The target is gluconokinase from Ralstonia, an enzyme that phosphorylates gluconate. The site is a mostly helical surface with adjoining loops.

Target sequence: MQIHKVMVMGVAGCGKSTLAARLATALDAEWIEADDHTIDAGTALAAAPGNAVLACPALKRSDREQLRTAVPQLRIVYVDITLSDAIARGSARGRHLFAPSRVLSQFAILETPAGEPGVLQIPADQPVDTQVRQVLRWITEDTTRQDNDATQSEPV

Starting 65-residue minibinder: MPSRRDVRIRLERINQWVNGEYGLRFYKYVIRLSDPSGRGRSFIYAENYRIALRAYRLIREWYYN

Predicted complex (target, then binder):
């Protein structure tokens, strides 16, 4: 069985930790949390002996490239949330007056991973069970790690 | 309770080391938010002008509109 190394990325409030915890359970994986230390996170992800799921904002493309260098087989799940929804979720946690400014600064930093290799973008507004199903389908239904699909022709 | 529209928001160049959760990091800019009652302040540090200005514009738009 292939070892899976998965990162769940996104801005604060997108639900990345919830999804990462659920994926870690589903994959029997180590669950790793990181805020902004992508080198340490990449080292931990690479060093895990089995499946591992990392929750990390990973907002900058350069940070994601550093992680890919450490973990060439890395799969990235980008949880896509609107600014208004991220603020609403962050404000519900009781840090009301200035909490929106933290979310807004993360959106200013965010370089979305469009066009990068090994990325699945999923909506934050789906139920977490739906998110898990999408990720697992993507990881496991891709039985090749490359665009080598010559066996798709029907042998029977 | 102050309205979000009463929050004062300033972008300043600072060029200083800031002690954070994972040690000292160098920042060139800060966005300072304060409420006019004097109860609280918030600081958002940015490493370069592009990020600082983008964050500043998004923050002002949300708080004042």
């Amino acid at each position: 069985m292939q070892i899976h190394k998965v990162m769940v990325m996104g801005v604060a409030g997108c639900g990345k930790s919830t999804l990462a915890a659920r994926l870690a359970t589903a994959l029997d994986a180590e669950w790793i949390e990181a805020d902004d230390h992508t080198i340490d996170a990449g080292t931990a992800l690479a060093a895990a002996p089995g499946n591992a799921v990392l929750a990390c904002p990973a907002l900058k493309r350069s940070d994601r490239e550093q992680l890919r260098t450490a973990v060439p087989q890395l799969r990235i799940v980008y949880v896509d949330i609107t600014l208004s929804d991220a603020i609403a979720r962050g404000s519900a946690r009781g840090r009301h007056l200035f909490a929106p400014s933290r979310v807004l600064s993360q959106f200013a930093i965010l370089e979305t991973p469009a066009g990068e290799p090994g990325v699945l973008q999923i909506p934050a507004d789906q139920p977490v069970d739906t998110q898990v199903r999408q990720v697992l389908r993507w990881i496991t239904e891709d039985t090749t790690r490359q665009d080598n699909d010559a066996t798709q022709s029907e042998p029977v | 309770m102050p309205s979000r529209r009463d929050v004062r928001i300033r972008l300043e160049r600072i060029n200083q080391w800031v002690n954070g959760e994972y040690g000292l990091r160098f920042y060139k800019y800060v966005i300072r938010l304060s409420d006019p009652s004097g109860r609280g302040r918030s600081f958002i540090y940015a490493e370069n002008y592009r990020i600082a200005l983008r964050a500043y514009r998004l923050i002002r738009e949300w708080y004042y509109n």

The site includes the target's hydrophobic Leu97, Phe98 and Leu104, polar Ser101 and Ser105, and positive Arg102. All structures and binding outcomes here are computed, and none has been measured. Each round changes the binder that is the running best.

## Round 1

Q: Do tyrosine in place of Ser34 and valine in place of Arg41 help or hinder binding?

A: Neither, really, as predicted binding goes. Both strand positions only graze target Phe98 beforehand and make no lasting contact afterward, though the binder shifts. The starting design stays.

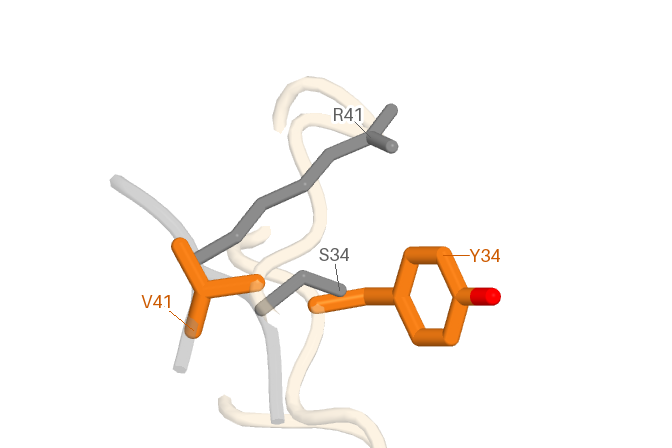
Valine in place of Arg41 and tyrosine in place of Ser34, with the old binder overlaid on the new pose, old side chains gray, new ones orange, and no target residue (otherwise blue) near enough to draw. Each close-up shows one of several predicted models, with close polar atoms joined by dashes; the description keeps to bonds found in a majority of the models.

## Round 2

Q: What is the impact of aspartate in place of Glu21 and methionine in place of Tyr63?

A: Strongly negative, the prediction says, so both are dropped. No reliable binding arrangement emerges. The binder's helical Tyr63 hydrogen-bonds to target Leu97's backbone, so losing its hydroxyl may matter, though the loop change could contribute.

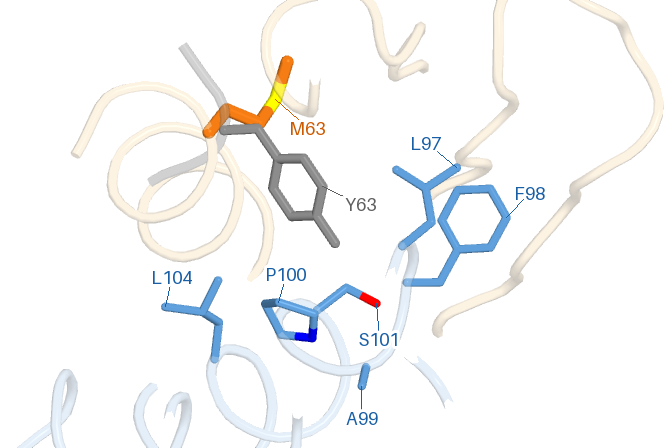
Methionine in place of Tyr63, overlaid on the earlier pose, near target Leu97, Pro100 and Ser101.

## Round 3

Q: Do isoleucine in place of Val7 and methionine in place of Ala55 improve affinity?

A: No, predicted affinity drops, and neither is kept. Loop position 7 retains its contacts, while the helical methionine reaches target Ala108 as well as Ser105. Its bulk may disturb the fit, since binder Leu58 leaves target Leu104.

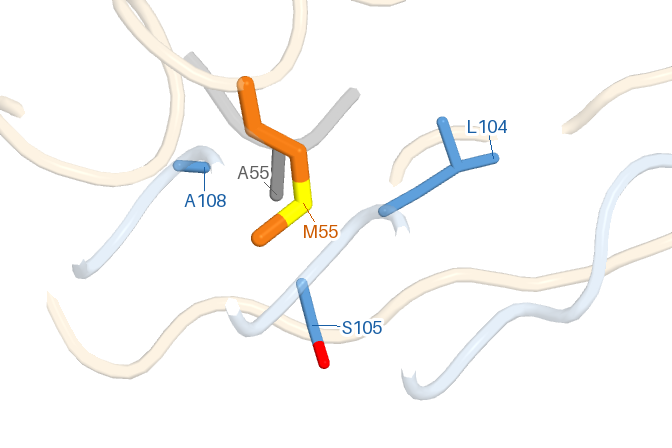
Methionine in place of Ala55, near target Leu104, Ser105 and Ala108.

## Round 4

Q: Is binding lower or higher with leucine in place of Glu21, threonine in place of Ser42 and serine in place of Tyr63?

A: Much lower in the prediction, so the starting design stays. The variant cannot be placed with confidence. Serine probably cannot span the distance binder Tyr63 bridges, but no single change can be blamed.

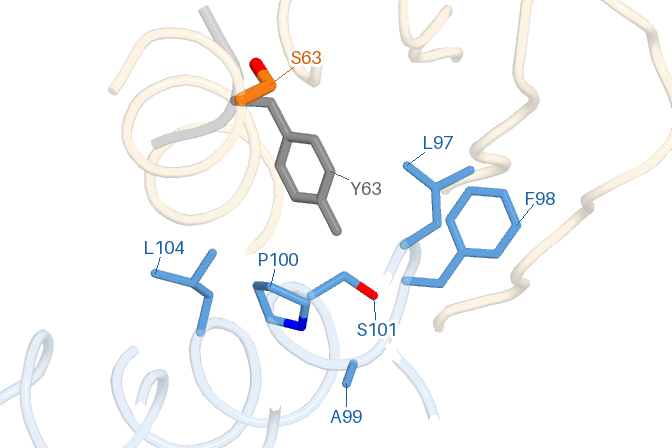
Serine in place of Tyr63, overlaid on the earlier pose, near target Leu97, Pro100 and Ser101.

## Round 5

Q: What is your verdict on asparagine in place of Ser34 and tryptophan in place of Arg41?

A: Neither help nor hindrance to modelled binding, and they are not kept. Again, neither strand position holds a target contact, which may explain their tolerance.

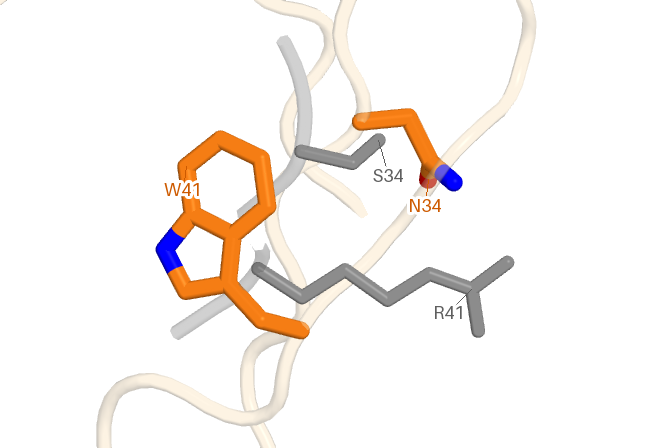
Tryptophan in place of Arg41 and asparagine in place of Ser34, with the old binder overlaid on the new pose and no target residue in range.

## Round 6

Q: How would you describe the impact of asparagine in place of Val7, leucine in place of Arg41 and valine in place of Arg54?

A: Severely negative for predicted binding, and all are discarded. No dependable pose is found. Valine cannot reproduce the hydrogen bond from the binder's helical Arg54 to target Ala108's backbone, and polar asparagine may suit target Leu97 and Phe98 poorly.

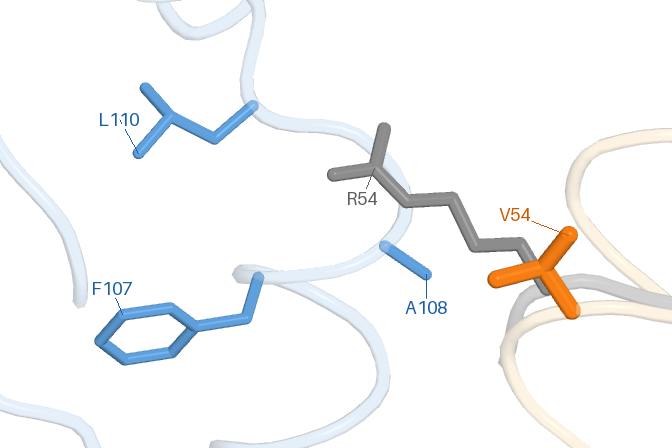
Valine in place of Arg54, overlaid on the earlier pose, near target Phe107, Ala108 and Leu110.

## Round 7

Q: Does affinity improve with alanine in place of Gly40 and isoleucine in place of Ser42?

A: Yes, computed affinity improves, giving a new running best. Alanine in the loop rests against target Phe98, which glycine only grazes, and isoleucine on the adjoining strand keeps serine's contact with that residue. Together they plausibly bury more of the aromatic ring.

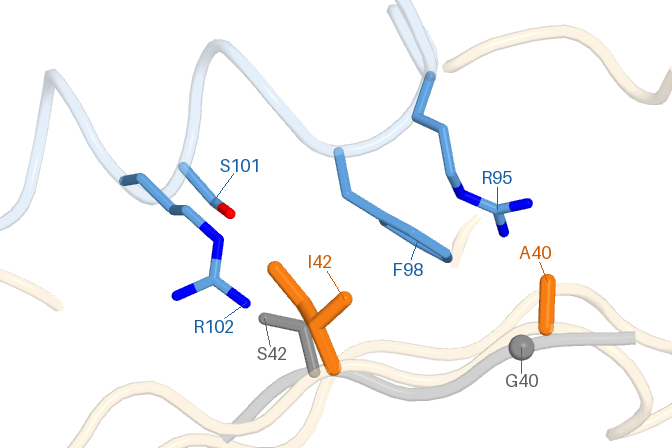
Isoleucine in place of Ser42 and alanine in place of Gly40, near target Phe98, Ser101 and Arg102.

## Round 8

Q: Is binding lower or higher with valine in place of Ile42 and alanine in place of Ile44?

A: Far lower, as modelled, so the running best stands. The binder's placement becomes uncertain. Both strand side chains shrink, possibly leaving gaps where position 42 meets target Phe98 and position 44 meets target Ser101 and Ser105.

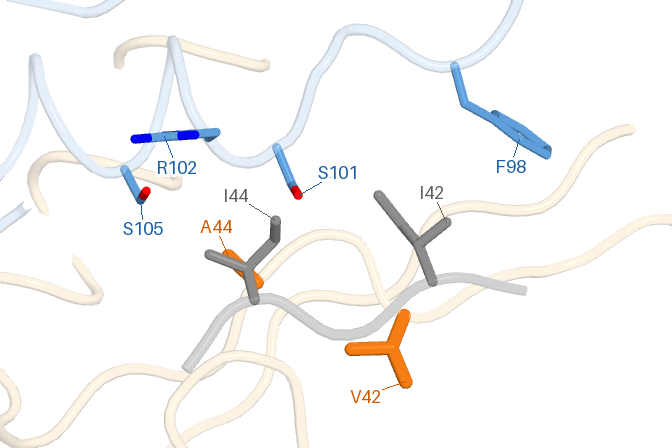
Alanine in place of Ile44 and valine in place of Ile42, near target Phe98, Ser101 and Ser105.

## Round 9

Q: Are glutamate in place of Arg13, aspartate in place of Ile42 and arginine in place of Glu61 a help, a hindrance or neither?

A: A predicted help, and all three carry forward. Binder Asp42 still touches target Phe98 and adds a salt bridge to target Arg102. That charge pairing is a likely contributor, although positions 13 and 61, which lack steady contacts, could act indirectly.

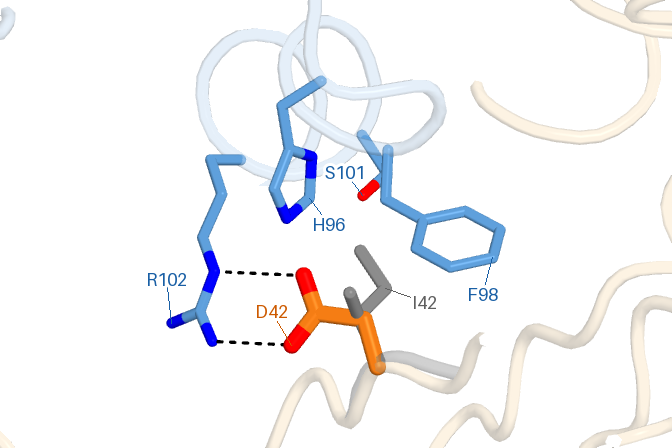
Aspartate in place of Ile42, near target Phe98, Ser101 and Arg102.

## Round 10

Q: What impact do tryptophan in place of Val7, leucine in place of Ser34 and isoleucine in place of Ala55 have?

A: A very negative one on computed binding, so none is kept. No convincing complex emerges. All three add bulk, perhaps crowding target Leu97 and Phe98 or, from position 55, target Ser105 and Ala108.

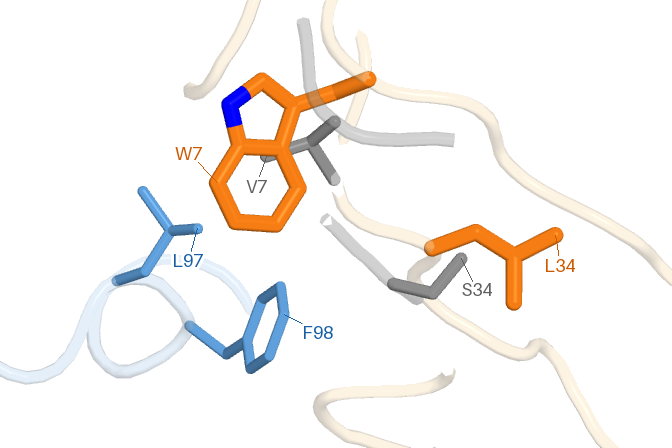
Tryptophan in place of Val7 and leucine in place of Ser34, overlaid on the earlier pose, near target Leu97 and Phe98.

## Round 11

Q: Do threonine in place of Val7, isoleucine in place of Leu33 and glutamate in place of Arg41 improve affinity?

A: No, predicted affinity is steady, and the running best stays. Positions 7 and 33 lose target Leu97 and Ser101 respectively, but both still meet target Phe98. Similarly sized side chains appear sufficient there.

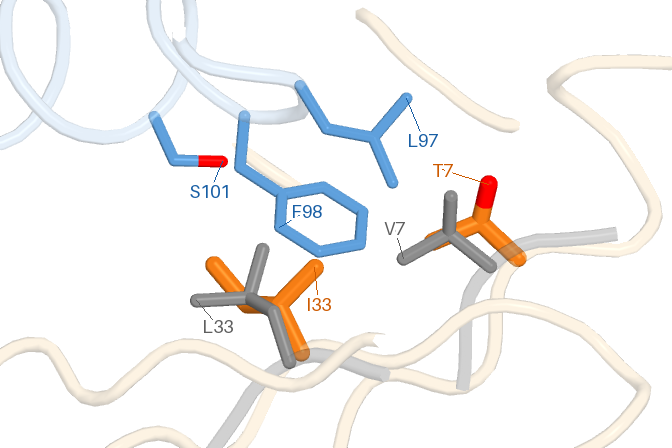
Isoleucine in place of Leu33 and threonine in place of Val7, near target Leu97, Phe98 and Ser101.

## Round 12

Q: Is binding lower or higher with glutamate in place of Asp6 and serine in place of Ile59?

A: Higher by prediction, and both join the running best. The binder's helical Ile59 lies against target Ser101 and Leu104, whereas serine only brushes the latter. The binder shifts, and its Tyr22 hydrogen-bonds to target Arg102. The smaller side chain may permit a better seating, though position 6, without steady contacts, is not ruled out.

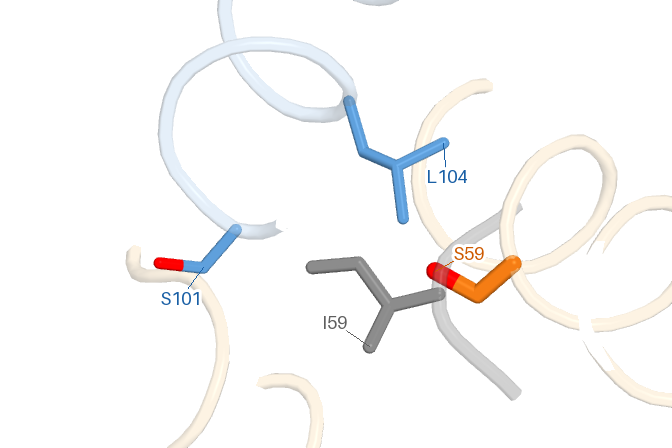
Serine in place of Ile59, near target Ser101 and Leu104.

## Round 13

Q: Do aspartate in place of Phe43 and tryptophan in place of Tyr45 help or hinder?

A: They help modelled binding, and both carry forward. Strand position 43 gives up target Phe98, Pro100, Ser101 and Leu104, while position 45 still only skims target Ser105. Binder Val7 and Asp42 regain target Phe98, but the contacts do not clearly explain the gain.

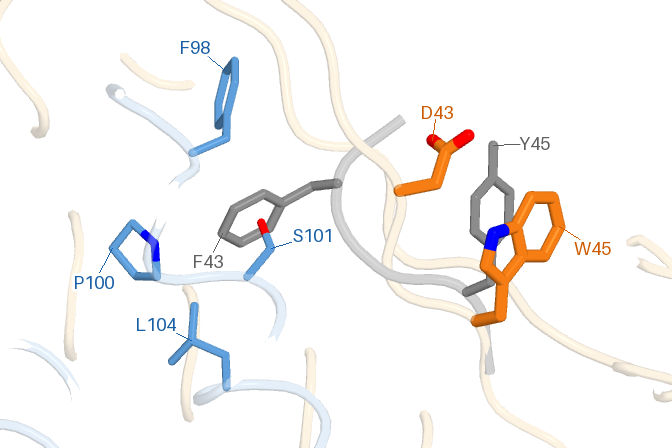
Aspartate in place of Phe43 and tryptophan in place of Tyr45, with target Phe98, Pro100, Ser101 and Leu104.

## Round 14

Q: What is the impact of asparagine in place of Arg25 and tyrosine in place of Ser59?

A: Sharply negative in the prediction, so both are dropped. Asparagine removes a positive charge near target Lys60, which would normally seem favorable. Tyrosine presses against target Leu104 and may unseat the binder, whose Asp42 loses its hydrogen bond to target Ser101.

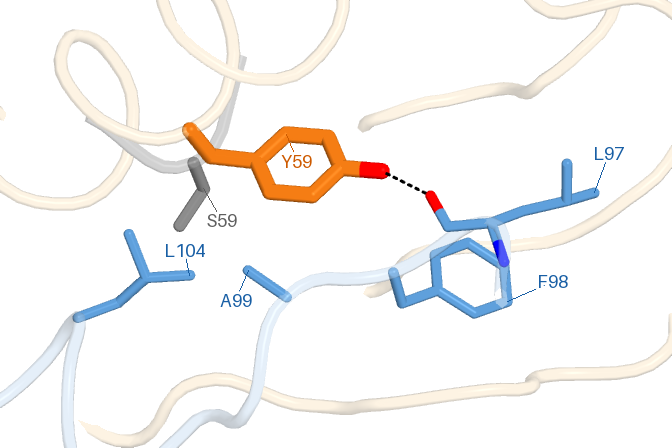
Tyrosine in place of Ser59, near target Leu97, Phe98 and Leu104.

## Round 15

Q: Does affinity improve with threonine in place of Leu33 and tyrosine in place of Ile44?

A: No, predicted affinity falls steeply, and neither is kept. The pose is unreliable. Tyrosine may be too large to fit against target Ser101, Leu104 and Ser105, while threonine offers target Phe98 less hydrophobic surface.

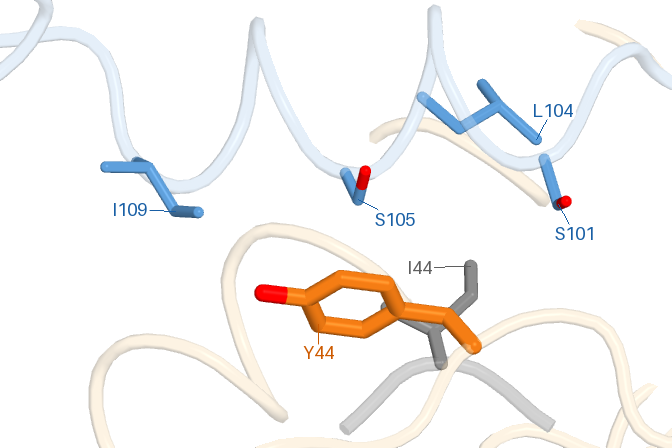
Tyrosine in place of Ile44, near target Ser101, Leu104 and Ser105.

## Round 16

Q: Is binding lower or higher with asparagine in place of Glu21 and leucine in place of Asp42?

A: Far lower, as computed, so both are discarded. Loop position 21 loses its salt bridge to target Arg102, and leucine touches target Ser101 without aspartate's hydrogen bond. Losing these polar links probably contributes, though their shares are unknown.

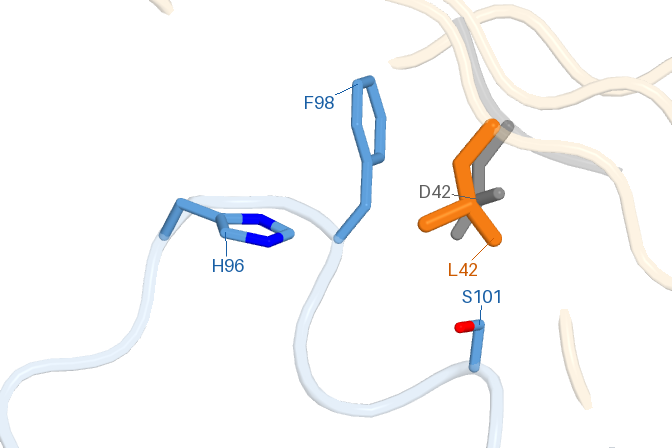
Leucine in place of Asp42, near target His96, Phe98 and Ser101.

## What the predictions favor

The overall best is the round 13 design, which includes the changes kept in rounds 7, 9 and 12, with aspartate at position 42. It is predicted to bind far better than the start, through a confidently modelled interface.

Final sequence: MPSRREVRIRLEEINQWVNGEYGLRFYKYVIRLSDPSGRARDDIWAENYRIALRAYRLSRRWYYN

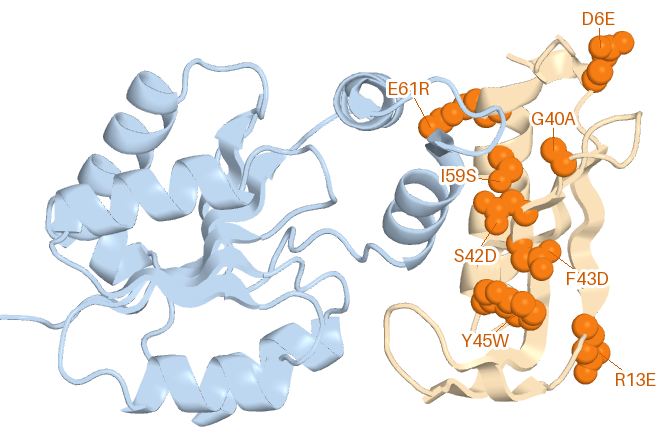
The final complex, with the target pale blue, the binder pale orange and side chains that differ from the start as orange spheres.

The predictions favor moderately sized side chains, such as binder Val7 and Leu33, around target Phe98, and binder Ile44 against target Ser101, Leu104 and Ser105. They also favor acids near target Arg102: binder Glu21 pairs with it, while binder Asp42 ends up hydrogen-bonded to target Ser101.

On the binder's helix, Arg54 and Tyr63 supply hydrogen bonds to the target backbone, and small residues are favored at 55 and 59. Binder Ile51, Leu58 and Trp62 add hydrophobic contacts, and binder Glu47 and Arg50 pair with target Lys60 and Glu111, although no round tests these five.

Since every round combines changes, the cautions are inferences. The predictions disfavor bulk at binder positions 7, 55 and 59, a much smaller or larger side chain at 44, removing both acids at 21 and 42, and giving up the hydrogen bonds from 54 and 63.